A cysteine, accompanied by a histidine and an aspartate, marked the site addressed by an antibody Fv on the putative carboxymethylenebutenolidase of Synechocystis sp. All structures and binding outcomes were computed, not measured.

Target sequence: MTVDIKTTLVTIPNQNLQIAGYLAEPVAVGQYPVVIVIQEIFGVNSHIRDVTERVAKEGYVAIAPAIYQRQAPGFEEGYTPEGIEAGRKLKDQTSSAEILSDLEATIAYAQTLPNVKPEEVGLIGFCFGGWIVYLGASLPTVKATASFYGAGIPHWAPGTAEPPITYTDKIQGTLYAFFGLEDTSIPMADTEQIEQALTKYQVNHKIFRYPGADHGFFCDQRASYNAEAAADAWQKVKQLFQTELK

Starting Fv: VH: QVQLVQSGAEVKKPGSSVKVSCKASGGTFSSYAISWVRQAPGQGLEWMGGIIPIFGTANYAQKFQGRVTITADKSTSTAYMELSSLRSEDTAVYYCARDKYDYWSGYSGMDVWGQGTTVTVSS VL: QSVLTQPPSASGTPGQRVTISCSGSSSNIGSDTVNWYQQLPGTAPKLLIYDNNQRPSGVPDRFSGSKSGTSASLAISGLQSEDEADYYCAAWDDSLSGYVFGGGIKLTVL

This is the structural model for those sequences.
């Protein structure tokens, strides 16, 4: 059942940093779990705002923090070659420790809201955000994680940090990972390595692999959009959050 | 295995145009950039521009802006480069190359090259 | 002038290590990855190094790349006669919104 929502631009404090955030929440009086929506390399753009609203319409308080707040306040790009190059460079300038700190600050901020159930936190993220939410699933408060086409999870981290796969033993919640089989940014071997790590550490998980789907298949503003894969994946996301966020 | 096969050599008069084709076989066309690089006799490599066929958008080196048009036909897995207002200094070998363009990594390099197309602009 | 600067030539003897340089700026090498291409006489270029220091399948490990600040280097250890070729560095340039090549360096194996 979809519900009426309202949207607000907010500021998420993290010590000396003021992180811009896009908040979408049900208008009806109630207590709702929180879902943090994590950007691609393009900032909190129109696609990420749309996803944040879609999550809120399913009965959640949804919030999208600006991951690039330290590097480029107000950064937002579309799906152009220039936007890709700018966003990719900002991704490479991030810090895993700062990302985790900013996720914790976002959780803490959401818990100050009167309509948020405490301790019921979900994550959803795309591309770079898929990488981030896998890392963020290691936070003990996270109950449900939907990681979409997260490149580099087994092999990449900014600077000298360890890649997110090395945090798999700390994941206490349920994790769904979504991959397109045509995604050349994420070789099949990477998805198998992720699955093996999740199995080894007994994480409750599912891996969804979509024939014919490429990187970015969930975004209906990109040429790589795959309506059939996106619809199935969205059903899986709704089931995950309904099951794990109470 | 992806192979890029280019159209054959051409001899052109100054002021005319040339259109070179680049057909991909043995793989998908849509997930790559196709770049065009030329090399004048005895000289170095010069990037002219490229196209990402999935978006249909082309990007051009500033030197060639206004003279070059790069297009792609996904249905035939063929890219085209057309250079207009030819001059004698446009005499070169013209290469197409597959550049794995990855939203995550950016350009990862031109890993597959066509055989080259010699264009001679007679004076 | 080439946006990326390479010396016009270099030489070495078989078995030696040779280093080939490439100088750029903050708008290219300083902010983006460097690729290297080998071109044997009469042939199309071949990708030798990508993403600063990564080797494609089939490229021997005696080829290595590195980057520091706005400069990049290609090192060839155990130099062989078949390494005689032209070598080009390349990078994306943010200010030009385009891919740029160095002028090329002719490596002679004596």
């Amino acid at each position: 059942m979809t519900v009426d929502i309202k949207t607000t631009l907010v500021t998420i404090p993290n010590q000396n940093l003021q992180i811009a955030g896009y908040l979408a929440e049900p208008v009806a009086v109630g207590q709702y779990p929180v879902v943090i929506v994590i950007q691609e390399i393009f900032g909190v753009n129109s696609h990420i705002r749309d996803v944040t609203e879609r999550v809120a319409k399913e009965g959640y308080v949804a919030i999208a923090p600006a991951i690039y707040q330290r590097q480029a306040p107000g950064f937002e790009e579309g799906y152009t070659p220039e936007g890709i190059e700018a966003g990719r460079k900002l991704k490479d300038q991030t810090s895993s420790a700062e990302i985790l700190s900013d996720l914790e600050a976002t959780i803490a901020y959401a818990q100050t809201l009167p309509n948020v159930k405490p301790e019921e936190v979900g994550l959803i993220g795309f591309c770079f955000g898929g990488w981030i939410v896998y890392l963020g699933a290691s936070l003990p408060t996270v109950k449900a994680t939907a990681s979409f086409y997260g490149a580099g999870i087994p092999h990449w981290a900014p600077g000298t940090a360890e890649p997110p796969i090395t945090y798999t033993d700390k994941i206490q919640g349920t994790l769904y990972a979504f991959f397109g089989l045509e995604d050349t940014s994420i070789p099949m071997a990477d998805t198998e390595q992720i699955e093996q790590a999740l199995t080894k550490y007994q994480v409750n998980h599912k891996i969804f692999r979509y024939p014919g789907a490429d990187h970015g298949f969930f975004c209906d503003q990109r040429a790589s959009y795959n309506a059939e894969a996106a619809a199935d994946a969205w059903q899986k996301v709704k089931q995950l959050f309904q099951t794990e966020l109470k | 295995q992806v192979q890029l096969v280019q159209s054959g050599a051409e001899v052109k008069k100054p002021g005319s145009s040339v259109k070179v084709s680049c057909k991909a076989s043995g793989g998908t066309f849509s997930s790559y950039a196709i770049s065009w690089v030329r090399q004048a006799p005895g000289q170095g490599l010069e990037w002219m521009g490229g196209i990402i066929p999935i978006f249909g958008t082309a990007n051009y080196a500033q030197k060639f802006q206004g003279r070059v048009t790069i297009t792609a036909d996904k249905s035939t897995s063929t890219a085209y480069m057309e250079l207009s207002s030819l001059r004698s200094e446009d005499t070169a070998v013209y290469y197409c190359a597959r550049d794995k363009y990855d939203y995550w990594s950016g350009y990862s390099g031109m890993d597959v090259w066509g055989q080259g197309t010699t264009v001679t602009v007679s004076s | 002038q080439s946006v990326l600067t390479q010396p016009p030539s270099a030489s070495g003897t078989p078995g030696q290590r040779v280093t080939i340089s490439c100088s750029g700026s903050s708008s290219n090498i300083g902010s983006d990855t460097v690729n290297w291409y080998q071109q044997l006489p009469g042939t199309a270029p071949k990708l030798l190094i990508y993403d600063n220091n990564q080797r494609p399948s089939g490229v021997p490990d005696r080829f290595s790349g590195s980057k520091s600040g706005t400069s990049a280097s290609l090192a060839i250890s155990g130099l062989q006669s078949e390494d005689e070729a032209d070598y080009y560095c390349a990078a994306w340039d943010d200010s030009l919104s385009g891919y740029v090549f160095g002028g090329g360096i002719k490596l002679t194996v004596l």

Numbering is sequential along each chain. H: and L: mark the antibody's heavy and light chains, and unprefixed residues belong to the target. Each mutant was built on and compared with the template, the best design so far.

In the starting model, H:Trp104 of CDR-H3 lay against Cys127, Phe128, Trp131, Ala151 and Trp156 and made a backbone hydrogen bond with Lys91. The light chain faced the charged helix bearing Glu85, Arg88 and Lys89.

H:D102Y + H:Y103V + L:W92G was predicted to diminish binding and was discarded. H:Asp102 had hydrogen-bonded to Ser185, H:Tyr103 had touched Ile84, His215 and Arg222, and L:Trp92 of CDR-L3 had covered Glu85. The mutant could not be placed reliably on the target, and no single edit could be blamed.

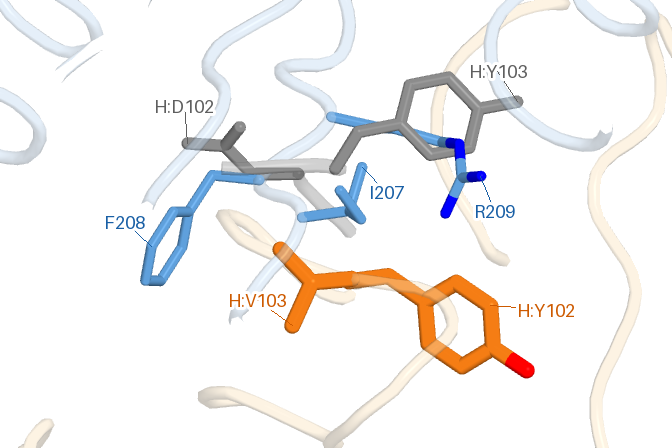
H:D102Y + H:Y103V near Ile207, Phe208 and Arg209, with the old binder overlaid on the new pose, old side chains gray, new ones orange and target residues blue. These views use one predicted model apiece and draw its polar contacts as dashes; the text counts only contacts that most of the models share.

H:A33T + H:Y103I + L:Y99P left predicted binding about the same and was not kept. The smaller H:Ile103 retained Ile84 and His215 but no longer reached Arg222. Neither H:33 in CDR-H1 nor L:99 in CDR-L3 made stable target contact, before or after.

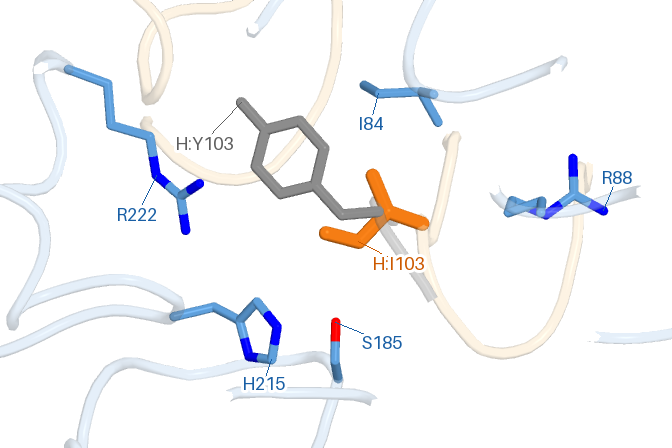
H:Y103I with Ile84, His215 and Arg222.

H:K100Y + L:S31E also had little predicted effect, so the template stood. H:100 in CDR-H3 engaged the target with neither side chain. In CDR-L1, L:Ser31 had rested against Lys89, whereas the glutamate only grazed it despite their complementary charges.

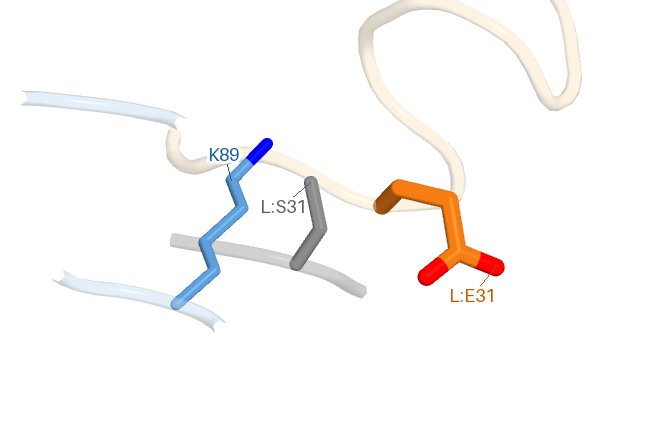
L:S31E beside Lys89.

H:A33T + H:Y103I + L:Y99V was predicted to boost binding and became the template. H:Ile103 gave up Arg222 for the nonpolar Ile41 and Phe42 while keeping Ile84 and His215, and H:Ile54 of CDR-H2 gained main-chain hydrogen bonds with Ala223 and Ser224. Only valine in place of proline at L:99 separated this mutant from the second. As L:Val99 had no stable target contact, its influence was presumably indirect.

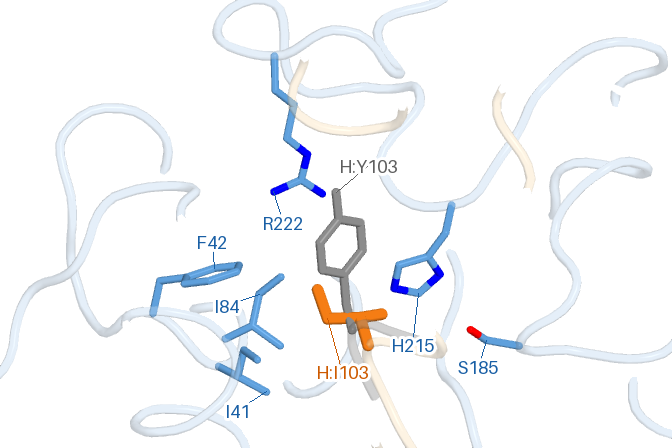
H:Y103I with Ile41, Phe42, Ile84, His215 and Arg222.

With H:T33Y + H:S35N + H:I103M, predicted binding held level and the template was retained. H:Tyr33 reached Pro81, but H:Met103 kept only Ile84 of the isoleucine's partners, and H:35 in CDR-H1 stayed off the target. A gain and a loss may have cancelled.

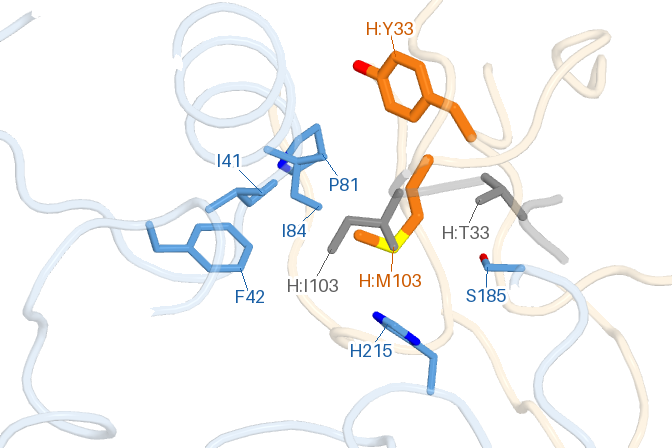
H:T33Y + H:I103M with Ile41, Phe42, Pro81, Ile84 and His215.

H:F55Y was neutral in the prediction and was set aside. In CDR-H2, H:Phe55 had nestled among Phe42, Tyr79, Ile84 and Arg222. With the added hydroxyl the pose shifted, and the tyrosine met Pro81 and hydrogen-bonded to Glu85. H:Ile54 lost its main-chain bonds, possibly offsetting the new contacts.

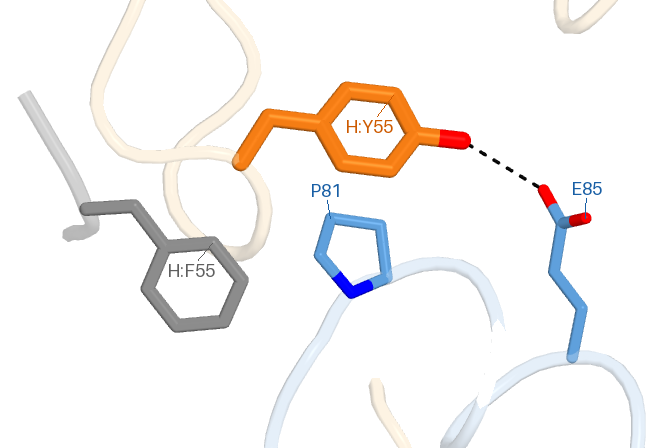
H:F55Y with Pro81 and Glu85, the old binder overlaid on the new pose.

L:D32Y made no clear difference to predicted binding and was not adopted. In CDR-L1, L:Asp32 had formed salt bridges with Arg88 and Lys89 while sitting near the like-charged Glu85. Tyrosine lay against Glu85 instead, apparently removing attraction and repulsion together.

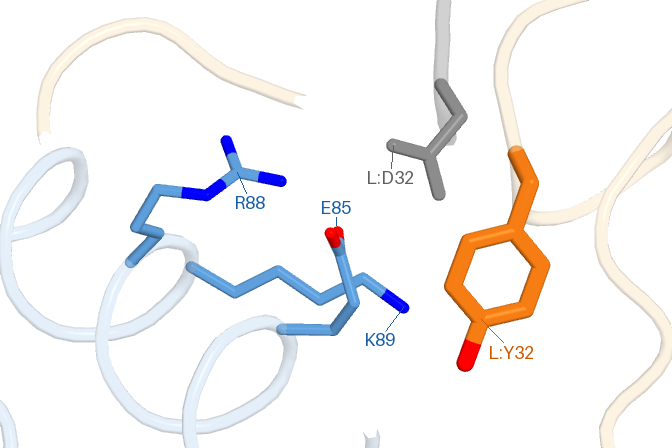
L:D32Y with Glu85, Arg88 and Lys89.

H:T33Y alone was predicted to boost binding and was carried forward. Threonine had made no lasting contact, whereas tyrosine reached Pro81. Aromatic faces pack well against proline rings, which probably explained the gain and suggested that the accompanying edits had masked it earlier.

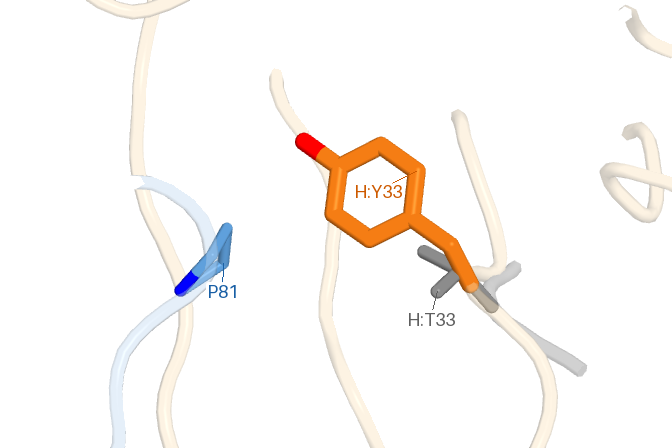
H:T33Y beside Pro81, the old binder overlaid on the new pose.

H:W104L diminished predicted binding and was rejected. Leucine kept Cys127 and Ala151 and picked up Ser185 and His215, but lost Phe128, Trp131, Gly152, Trp156 and the bond with Lys91. This aromatic pocket seemed to need the broad indole, which can also donate a hydrogen bond.

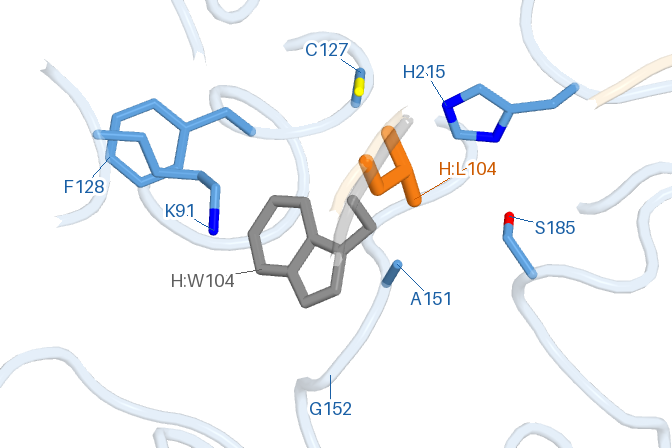
H:W104L with Lys91, Cys127, Phe128, Ala151 and His215.

H:G27Y + H:I103F was likewise predicted to diminish binding and was dropped. H:27 in CDR-H1 made no stable contact as either residue. H:Phe103 kept His215 and gained Ile41, Cys127 and Ser185, but gave up Ile84. The contacts did not reveal which edit was responsible.

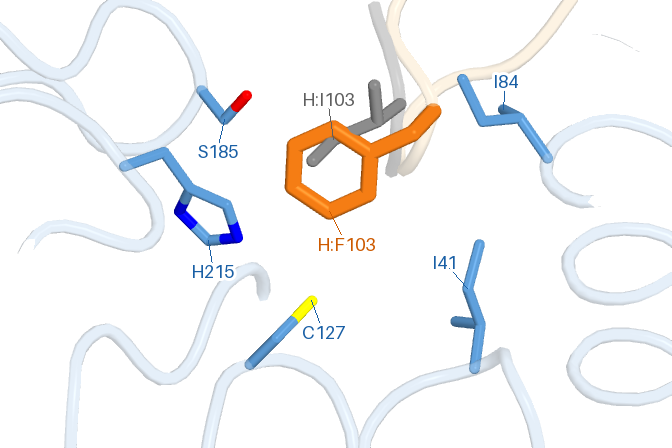
H:I103F with Ile41, Ile84, Cys127, Ser185 and His215.

For H:S35N + H:I103F + L:V99L, predicted binding was essentially unchanged, and the template stayed. H:Phe103 again left Ile84, this time touching Ile41, Phe42, Cys127 and His215, while H:Trp104 lost Cys127. The neighbouring rings may have competed for space. The other edited positions remained out of steady contact.

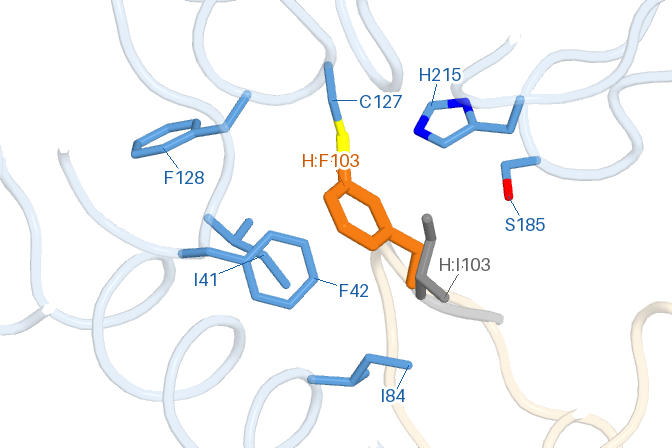
H:I103F with Ile41, Phe42, Ile84, Cys127 and His215.

L:V99P was predicted to boost binding and entered the template. Neither residue held a target contact, so the interface offered no explanation. Valine had outperformed proline when H:33 was threonine, suggesting that the preference depended on the surrounding sequence.

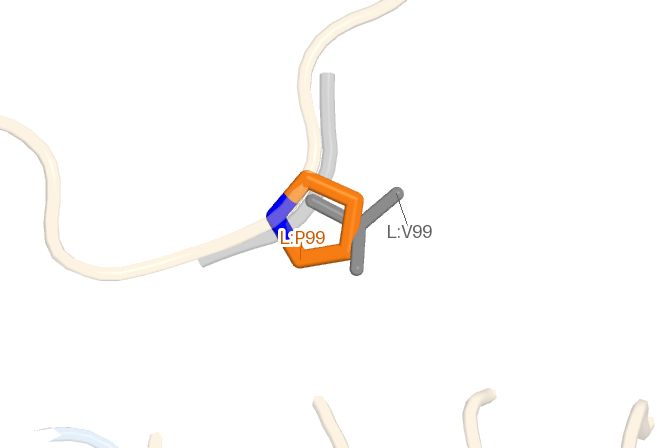
L:V99P, with no target residue close enough to draw.

H:S35N + H:I103F + L:P99V boosted predicted binding, and all three edits were kept. Where H:Ile103 had touched only Ile84, phenylalanine held Ile84 and added Ile41, Cys127 and His215. Fuller packing of this largely nonpolar patch was a plausible cause, though no edit was isolated. H:35 and L:99 still lacked stable contacts, yet the otherwise identical mutant with L:Leu99 had brought no gain.

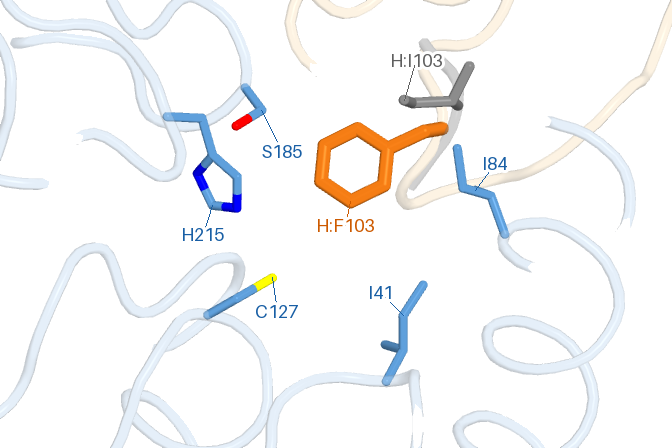
H:I103F with Ile41, Ile84, Cys127 and His215.

H:S30K was predicted to diminish binding and was not retained. In CDR-H1, H:Ser30 had hydrogen-bonded to Asp214. Lysine formed a salt bridge there and bonded to the Glu182 backbone, but H:Ile54 lost its packing against Asp214 and His215 and a hydrogen bond to Ser224. The longer side chain may have displaced CDR-H2.

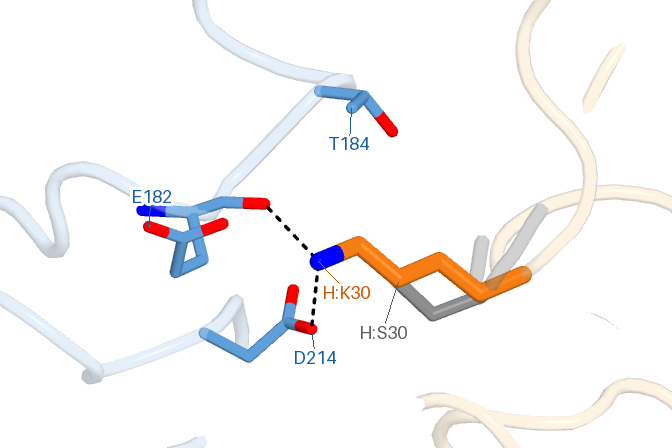
H:S30K with Glu182, Thr184 and Asp214.

H:N35S + H:Y101T was predicted to diminish binding greatly and was discarded. Neither position had steady target contact in the template or the mutant, yet H:Ile54 again lost Asp214, His215 and a bond to Ser224. One or both of the replaced residues may have supported the binding loops from within.

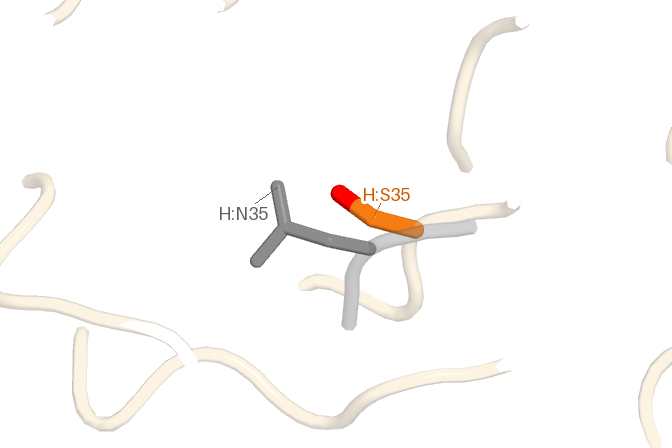
H:N35S, with no target residue close enough to draw.

L:V99Y, a return to the starting residue, was predicted to boost binding and was adopted. Like valine, the tyrosine made no stable target contact, but H:Tyr107 of CDR-H3 now lay against Pro81 and hydrogen-bonded to its backbone. The larger residue perhaps helped position that loop.

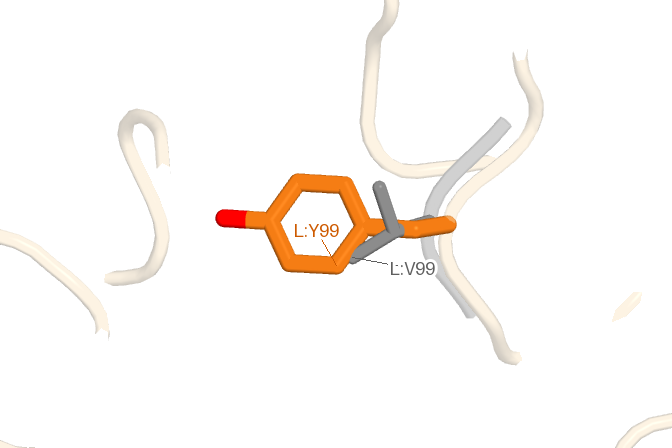
L:V99Y, with no target residue close enough to draw.

L:D32W diminished predicted binding, leaving the template in place. Tryptophan rested on Glu85, removing the like-charge pairing but also the salt bridge to Lys89, and H:Tyr107 lost its packing against Pro81. Since tyrosine had been tolerated here in an earlier template, bulk or context may have mattered more than the lost charge.

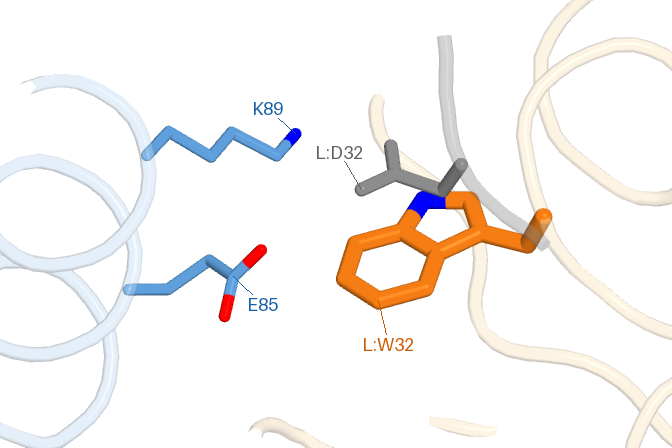
L:D32W with Glu85 and Lys89.

The best design overall differed from the start by H:A33Y + H:S35N + H:Y103F. It was predicted to bind far better, with a confidently modelled interface.

Final Fv: VH: QVQLVQSGAEVKKPGSSVKVSCKASGGTFSSYYINWVRQAPGQGLEWMGGIIPIFGTANYAQKFQGRVTITADKSTSTAYMELSSLRSEDTAVYYCARDKYDFWSGYSGMDVWGQGTTVTVSS VL: QSVLTQPPSASGTPGQRVTISCSGSSSNIGSDTVNWYQQLPGTAPKLLIYDNNQRPSGVPDRFSGSKSGTSASLAISGLQSEDEADYYCAAWDDSLSGYVFGGGIKLTVL

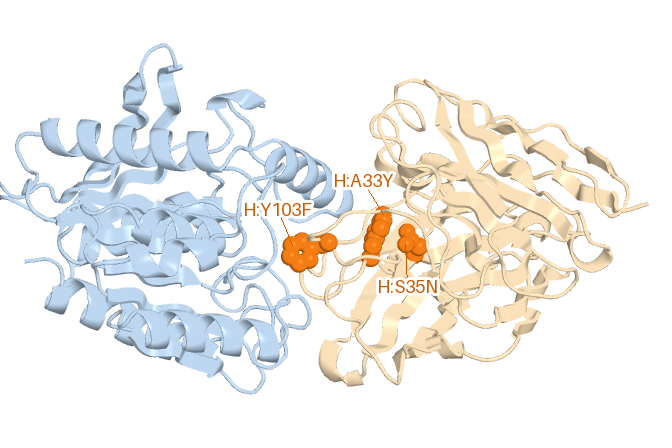
The whole final complex, target pale blue and binder pale orange, with the side chains changed by H:A33Y + H:S35N + H:Y103F as orange spheres.

The predictions favored an aromatic core: tryptophan at H:104 in the pocket of Cys127, Phe128 and Trp156, tyrosine at H:33 against Pro81, and phenylalanine at H:103, in a setting that let it span Ile84, Ile41 and His215. Around this core, the best design placed H:Phe55 against Phe42 and Tyr79, the CDR-H2 backbone along Ala223 and Ser224, the small polar H:Ser30 at Asp214, and L:Asp32 and L:Asp94 at Lys89. Away from direct contact, the predictions favored keeping H:Asn35 and H:Tyr101 together, with tyrosine at L:99 in this background. They disfavored shrinking H:104 to leucine, introducing lysine at H:30 or tryptophan at L:32, and replacing H:Asp102, H:Tyr103 and L:Trp92 at once with tyrosine, valine and glycine.